A nanobody against an acyl-CoA N-acyltransferase, substitution by substitution

The starting design is a nanobody that sits across two helices and a neighbouring strand of its target, an acyl-CoA N-acyltransferase, using all three CDR loops and part of its framework. Every structure here is computer-generated, and every effect on binding is predicted from those structures, not measured.

Target sequence: MSNKSDPLNIRYRKANINDLPLIVTFLLEDELGKTRENKQSVLDQRYVDAFYKIDIDPNQYLMIVENDDEIIGTCHLTIMPSLTFTGQTRMQIEAVRVSEQFRGQKIGEWMMSAAINYGKSKGASIIQLTTNKKRLRAKKFYEKLGFEASHEGMKLYLEKKQ

Starting nanobody: QVQLQESGGGLVQAGGSLRLSCAASGNTISEYIAGWYRQAPGKEREFVAGIVWDATFYADSVKGRFTISRDNAKNTVYLQMNSLKPEDTAVYYCAARAPDDSEKYWGQGTQVTVSS

Predicted structure:
């Protein structure tokens, strides 16, 4: 009930296939925190296929953050070996999501600290991410953690020709 | 396994300061999530402050007055307690836990008494 997020009761681990329904719920960004009755939803197979591609890749880590046995957050980490900067390794952080009932930046701060440490343990010397330009609170949050908005993110959306 | 030993407790007047130390042995404290808890007589043990690598966390009741820090060279975690109040009187416990483990390791506790 009042198990407020005590940082010493929080841990992280690698996701497994059984976590995928909840991860997808987090990705849909909404009030789905009330969807406990939908515990056996059928997932679109495309999520399952993507999960296994991530799972087999030694440079990808789909992180699950738990408070005791309750999953409360997720992020996706990609280790990127590079020739630039004399062979420095980078880590990209994506899909940062925190359970609605635990939002307040404490869990986000915990998870980002864990992600950064994970990257260091894999030899990364640069940690990078992108965030929507309109999300000023998210930008401030990352700047507090030491990120610098020094570059532009560019996206090209590809579609099949008709 | 990590072993934890607290020190720095004592009697202090309200408004005063104390610095608690938690010396770790048996393993490197920088690899652990560490924190401070306290237990007043007749009450449940409560979270005070925690340190997760470079991130720090505080209970609302101590935010702005207490500061947690870590000195990896000394394998020690500190709790700087300022503007102490009588309600801060408690036994203070250091705790540590590996980030992927569910088991906490505890110190023996150090008494802090704040007189009005």
């Amino acid at each position: 009930m009042s198990n407020k997020s005590d940082p010493l009761n929080i841990r992280y681990r690698k996701a497994n296939i059984n976590d995928l329904p909840l991860i997808v719920t987090f990705l849909l960004e909404d009030e789905l925190g009330k969807t406990r009755e939908n515990k056996q939803s059928v997932l679109d197979q495309r999520y399952v296929d993507a999960f296994y591609k991530i799972d087999i890749d030694p440079n990808q880590y789909l992180m699950i953050v738990e408070n005791d046995d309750e999953i409360i957050g997720t992020c996706h980490l990609t280790i990127m070996p590079s020739l630039t900067f004399t062979g420095q390794t980078r880590m990209q952080i994506e899909a940062v999501r925190v359970s609605e009932q635990f939002r307040g930046q404490k869990i986000g701060e915990w998870m980002m600290s864990a992600a950064i440490n994970y990257g260091k343990s894999k030899g990364a010397s640069i940690i990078q991410l992108t965030t929507n330009k309109k999300r000023l609170r998210a930008k401030k949050f990352y700047e507090k953690l030491g990120f610098e908005a020094s570059h532009e993110g560019m996206k090209l959306y590809l579609e099949k020709k008709q | 396994q990590v072993q934890l030993q607290e020190s720095g407790g004592g009697l202090v007047q309200a408004g005063g300061s104390l610095r608690l130390s938690c010396a770790a042995s048996g393993n490197t404290i920088s690899e652990y999530i560490a924190g401070w808890y306290r237990q007043a007589p007749g009450k449940e043990r409560e979270f005070v402050a925690g340190i997760v690598w470079d991130a720090t966390f505080y209970a609302d009741s101590v935010k702005g007055r207490f500061t947690i820090s870590r000195d990896n060279a000394k394998n020690t975690v500190y709790l700087q307690m300022n503007s102490l109040k009588p309600e801060d009187t408690a036994v203070y416990y250091c705790a540590a836990r590996a980030p992927d483990d569910s088991e906490k390791y505890w110190g023996q506790g150090t008494q802090v008494t704040v007189s009005s």

Numbering is sequential along each chain, with no antibody scheme applied. The binder's I33, Y37, F47, V52 and F57 gather around the target's D6, P7, L8 and W110. Nearby, binder W53 lies along a helix, while R97 and P99 in CDR3 hydrogen-bond to the target's backbone.

What does E to T at position 31 do? This CDR1 glutamate has no consistent partner on the target. The candidate ranks about the same, so the starting design remains the current lead. The threonine finds no lasting partner either, although the backbone of binder V52 gains a hydrogen bond to target S113.

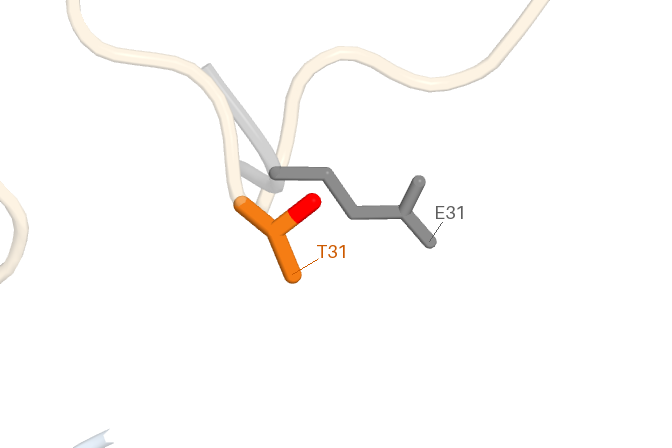
E to T at position 31, with the old side chain gray and the new one orange; target residues, blue in close-ups, are too distant to appear here. Throughout, dashed lines are the polar contacts of just the one model drawn; the text counts only contacts that most of the models share.

How about I to V at position 33, where the isoleucine rests against target L8 and W110? Predicted affinity is essentially unchanged, and isoleucine stays. Valine keeps both contacts and also meets target P7, so a slightly smaller hydrophobic group seems to serve equally well.

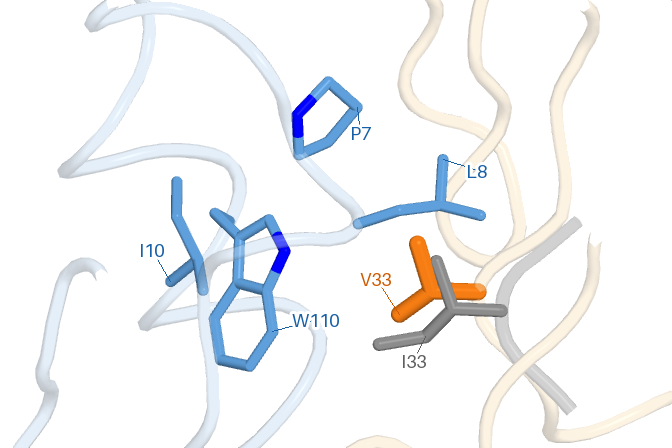
I to V at position 33, with target P7, L8, I10 and W110.

What follows from K to Q at position 104? This CDR3 lysine lies against target L8 and hydrogen-bonds to N9. The substitution is predicted to weaken binding and is dropped. Glutamine still touches L8 but loses the bond, perhaps because it has a shorter reach.

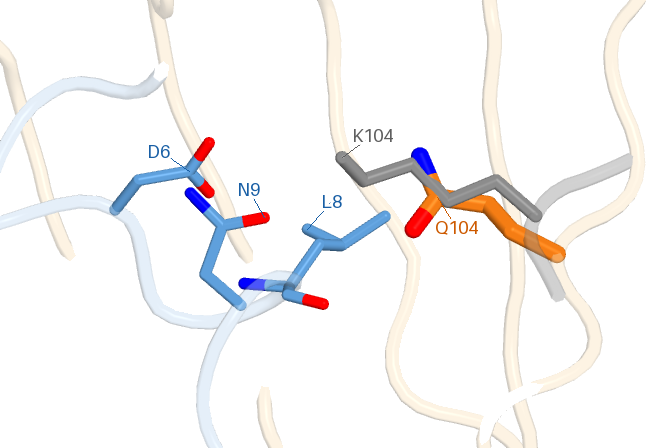
K to Q at position 104, with target D6, L8 and N9.

What if G to R at position 50 comes with P to Y at position 99? The glycine grazes target P7 and L8, while the proline sits against target Y12 and shares a backbone hydrogen bond with it. The candidate ranks far worse and is discarded. No reliable binding pose emerges, so contacts cannot explain the result, though either larger side chain could crowd the interface.

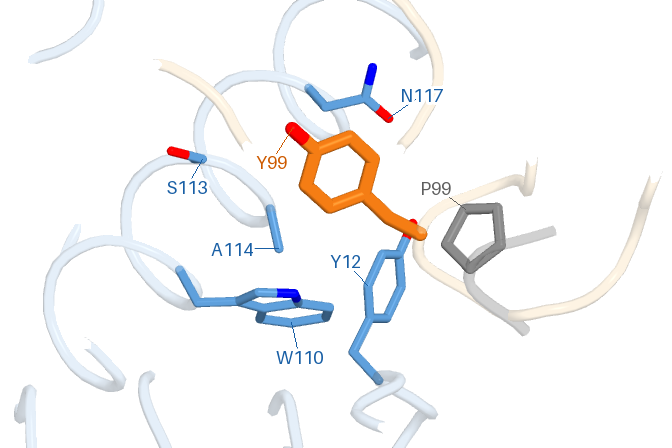
P to Y at position 99, with target Y12, W110, S113, A114 and N117.

How does CDR2 take W to D at position 53 together with D to R at position 54? The tryptophan covers target S113, A114 and N117, hydrogen-bonding to the last, and the aspartate just brushes target K120. Predicted affinity is much lower, and neither substitution is kept. The nanobody cannot be placed with confidence, and the loss of the ring cannot be separated from the rearranged charges.

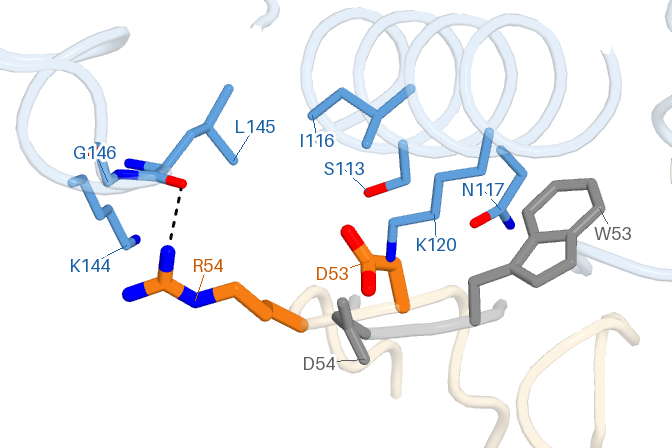
W to D at position 53 and D to R at position 54, with target residues including S113, I116, N117 and K120.

What comes of F to Y at position 57 plus S to R at position 102? The phenylalanine contacts target P7, K106 and W110, and the serine only skims target R11. The pair is predicted to strengthen binding, and this candidate becomes the current lead. Tyrosine keeps the ring contacts and adds hydrogen bonds to the backbone of K106 and W110. Arginine forms a salt bridge with target D69, while lying against the similarly charged R11. Either new polar interaction could account for the gain.

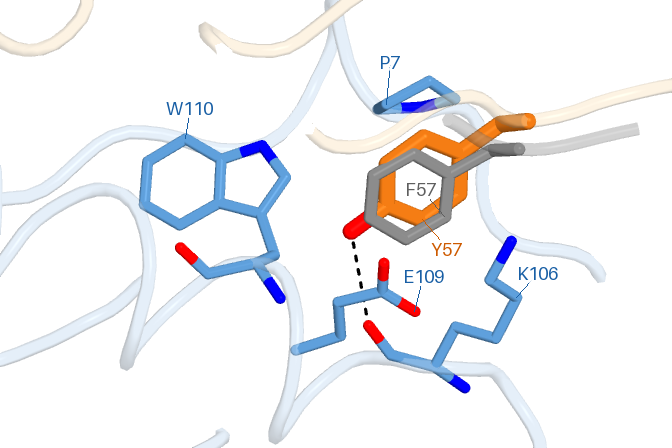
F to Y at position 57, with target P7, K106, E109 and W110.

What does E to T at position 31 do in this setting? The glutamate still has no regular contact with the target. The ranking hardly moves, and the current lead stands. Threonine also stays clear of the target, which probably explains the indifference.

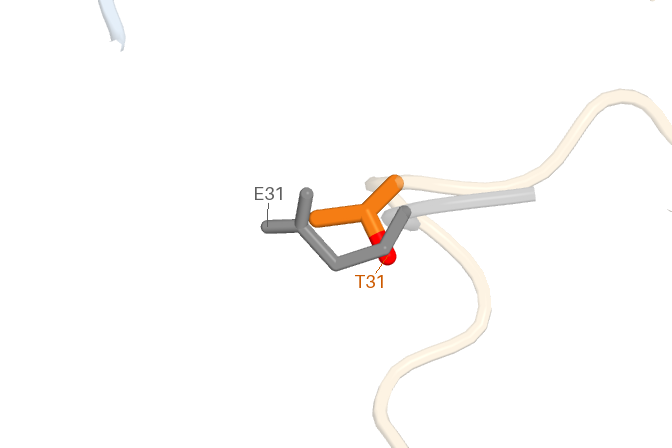
E to T at position 31, with no target residue near enough to show.

And A to P at position 96, where the CDR3 alanine makes only glancing contact with target L8? This is predicted to destabilize the complex severely and is set aside. There is no trustworthy pose to inspect, but proline restricts the backbone and removes an amide hydrogen, which could distort the base of the loop.

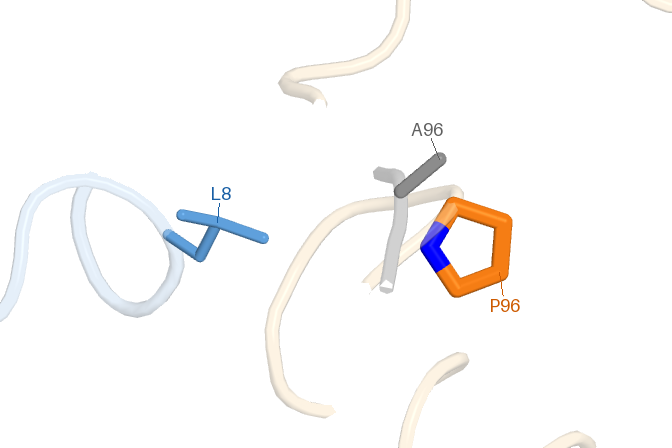
A to P at position 96, overlaid on the earlier design's pose beside target L8.

What happens with V to F at position 52? The valine's side chain leans on target W110. Predicted affinity is higher, making this the current lead. Phenylalanine spans target W110, S113 and A114, and its backbone hydrogen-bonds to S113. Covering more of the helix seems to outweigh a cost next door, where binder W53 gains target I116 but loses its A114 contact and its bond to N117.

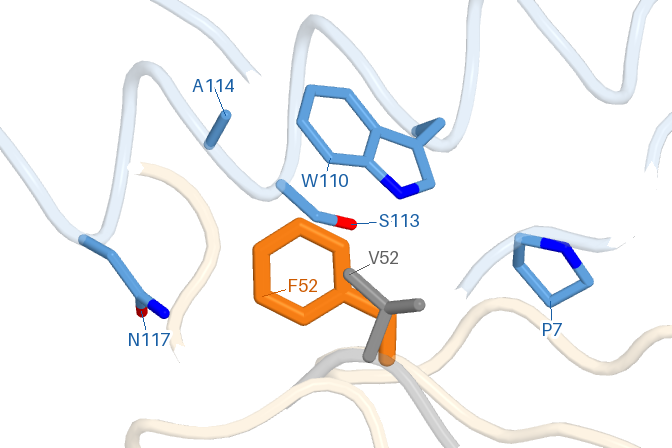
V to F at position 52, with target P7, W110, S113, A114 and N117.

How do I to Y at position 33 and D to L at position 100 fare together? The isoleucine now touches target P7, L8 and W110, and the aspartate touches target Y12. The candidate ranks much worse and goes no further. Leucine keeps the Y12 contact, but tyrosine loses W110. A poor fit for the bulky ring is plausible, though neither substitution is tested alone.

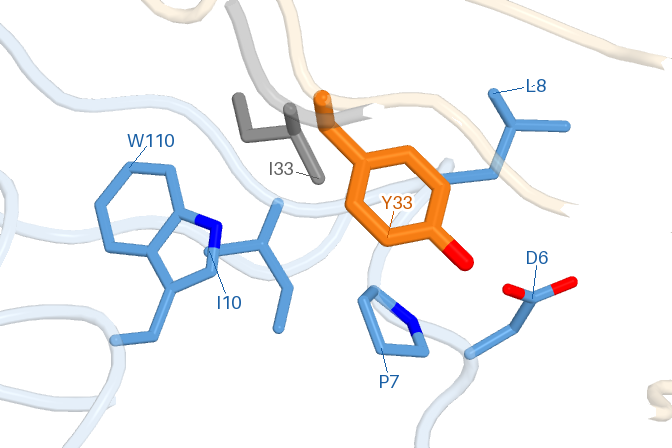
I to Y at position 33, with target D6, P7, L8, I10 and W110.

What about I to D at position 33, replacing the same isoleucine among target P7, L8 and W110? Predicted affinity is far lower, so isoleucine remains. Aspartate touches L8 and hydrogen-bonds to W110, but no longer nestles against P7 or W110. One bond probably cannot repay the cost of putting a charge in so greasy a patch.

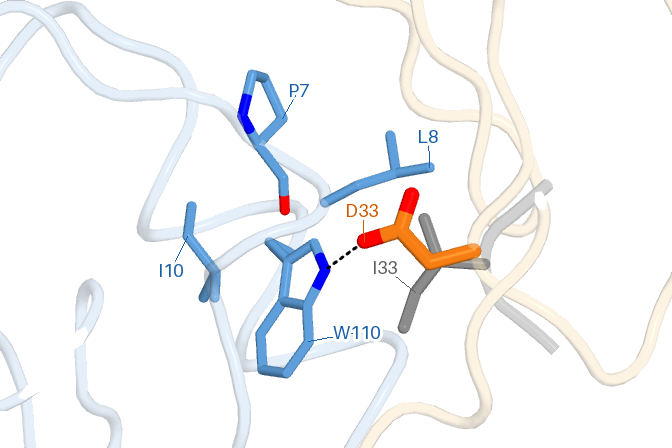
I to D at position 33, with target P7, L8, I10 and W110.

What is the effect of G to Y at position 50, where glycine scarcely reaches target P7? The candidate ranks worse and is not kept. Tyrosine contacts target P7, L8 and W110, but binder I33 loses P7, F47 loses target D6, and Y57 loses its bond to target K106. Despite some gains in CDR3, the ring appears to make room by displacing useful neighbours.

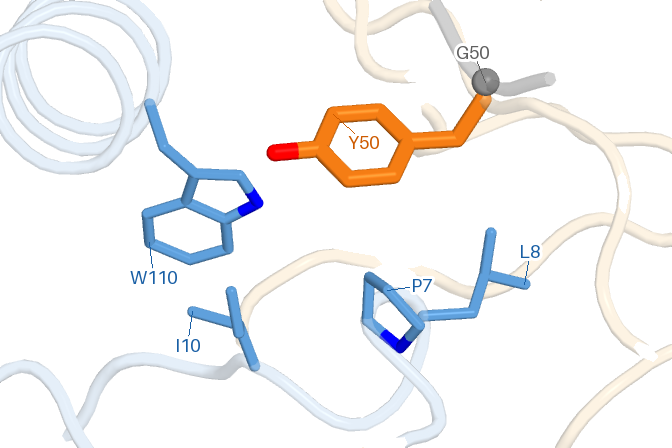
G to Y at position 50, with target P7, L8, I10 and W110.

Where does F to W at position 52 take the design? The phenylalanine covers target W110, S113 and A114, with a backbone bond to S113. Binding is predicted to weaken, and phenylalanine is retained. Tryptophan reaches target N117 but gives up A114 and that bond. The site seems to suit something larger than valine yet smaller than tryptophan.

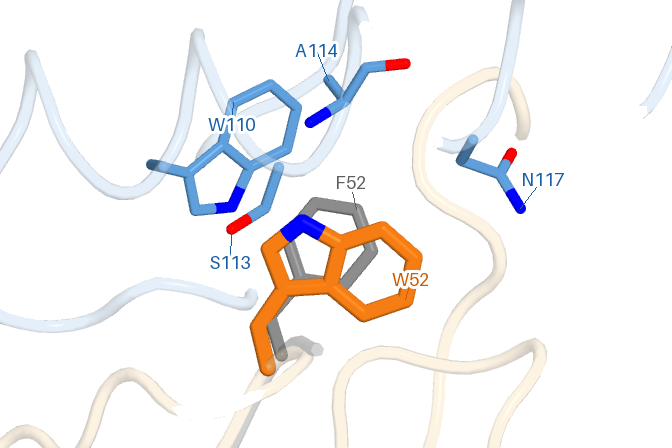
F to W at position 52, with target W110, S113, A114 and N117.

How does R to K at position 97 play out? In the current lead, the arginine lies against target L8 and hydrogen-bonds to its backbone. The substitution is predicted to stabilize the complex and is carried forward. Lysine keeps the L8 contact and bonds to the backbone of target I10 instead. Its compact charged tip may fit better here, though the contacts alone do not settle why.

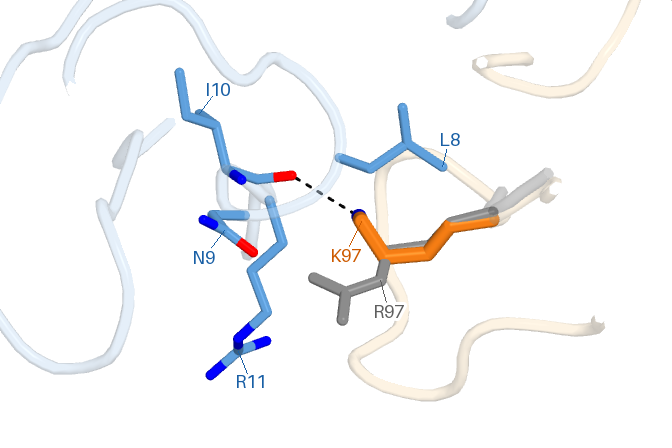
R to K at position 97, with target L8, N9, I10 and R11.

What if E to T at position 31 accompanies W to E at position 53? The glutamate now grazes target N117, and the tryptophan lies over target S113, I116, N117 and K120. This candidate ranks better and takes over as the current lead. The backbone of binder T31 hydrogen-bonds to N117. Binder E53 touches S113, bonds to N117 and forms a salt bridge with K120. That charge pairing is an appealing explanation, but T31 has a bond it lacked when tried alone, so the credit cannot be assigned.

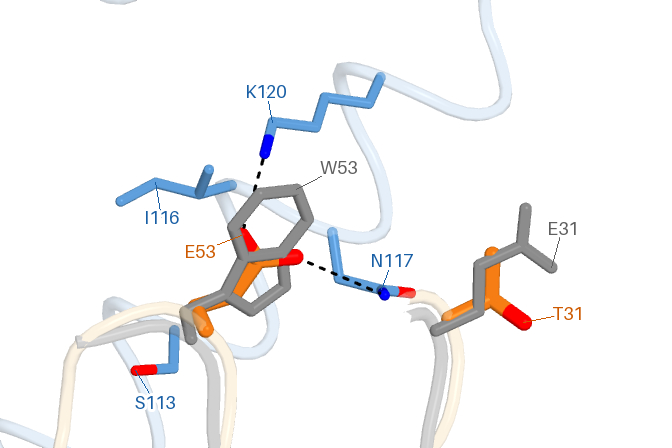
W to E at position 53 and E to T at position 31, with target S113, I116, N117 and K120.

What does I to T at position 33 bring? The isoleucine still sits among target P7, L8 and W110. Predicted affinity is lower, and the current lead holds. Threonine trades close packing on W110 for a hydrogen bond, while binder T31 and F52 lose their backbone bonds to the helix. As with aspartate, a polar group seems ill suited to this patch.

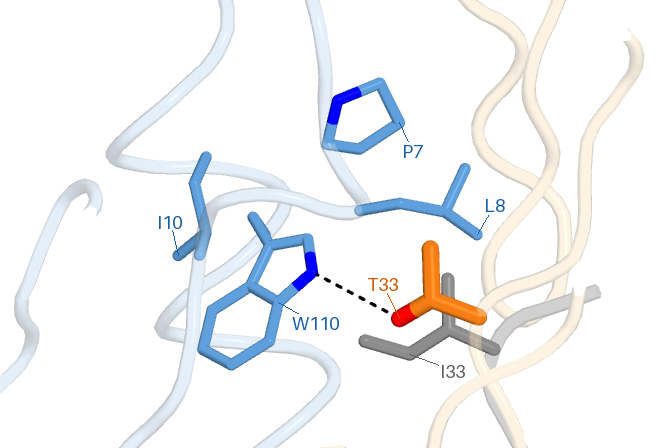
I to T at position 33, with target P7, L8, I10 and W110.

And I to V at position 33, starting from those same contacts with target P7, L8 and W110? The candidate ranks about level with the current lead, which is kept. Valine preserves all of them. Since it is close to threonine in shape, the comparison suggests that nonpolar character is what matters.

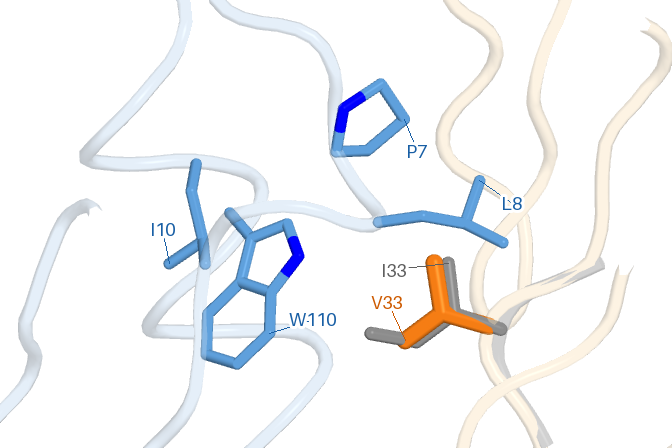
I to V at position 33, with target P7, L8, I10 and W110.

What results from Y to L at position 57? The tyrosine rests on target P7, K106 and W110 and bonds to the W110 backbone. The substitution is predicted to weaken binding greatly and is rejected. Leucine holds only K106, while binder F47 loses target D6 and binder R102 loses a salt bridge to target E66. Both phenylalanine and tyrosine reach P7 and W110, so an aromatic ring is probably needed to span them.

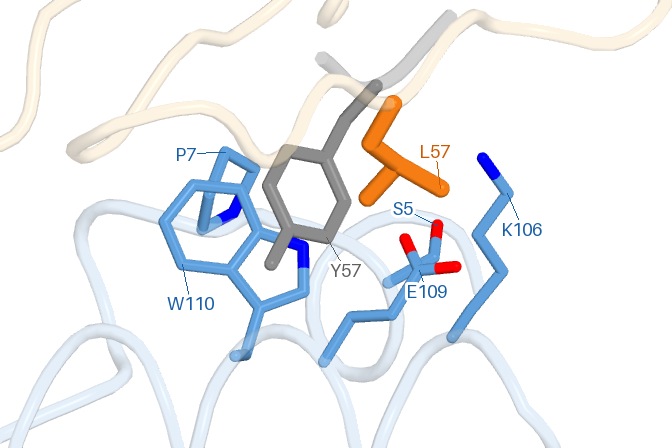
Y to L at position 57, with target S5, P7, K106, E109 and W110.

The best design overall carries E to T at position 31, V to F at 52, W to E at 53, F to Y at 57, R to K at 97 and S to R at 102. It ranks far better than the start, and its interface is predicted with confidence.

Final nanobody: QVQLQESGGGLVQAGGSLRLSCAASGNTISTYIAGWYRQAPGKEREFVAGIFEDATYYADSVKGRFTISRDNAKNTVYLQMNSLKPEDTAVYYCAAKAPDDREKYWGQGTQVTVSS

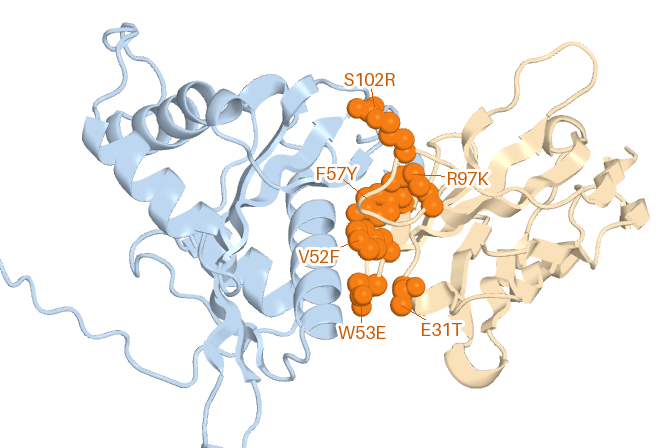
The final complex, with the target pale blue, the binder pale orange and the side chains that differ from the start as orange spheres.

Against this target, the predictions favor a snug hydrophobic cover over its P7, L8 and W110. On the binder, that means isoleucine or valine at 33, phenylalanine at 52 and an aromatic ring at 57, alongside the framework's Y37 and F47, which are never varied. Around that core, they favor polar partners: lysine at 97 for the target backbone and lysine at 104 for target N9. Glutamate at 53 facing target K120 and arginine at 102 facing target E66 and D69 also look useful, though each arrives as half of a pair, as does threonine at 31.

The predictions argue against polar or charged residues at binder position 33, bulk at 50, tryptophan at 52, leucine at 57 and proline at 96. Extra contact appears worthwhile only when the side chain fits the space and leaves the hydrophobic core intact.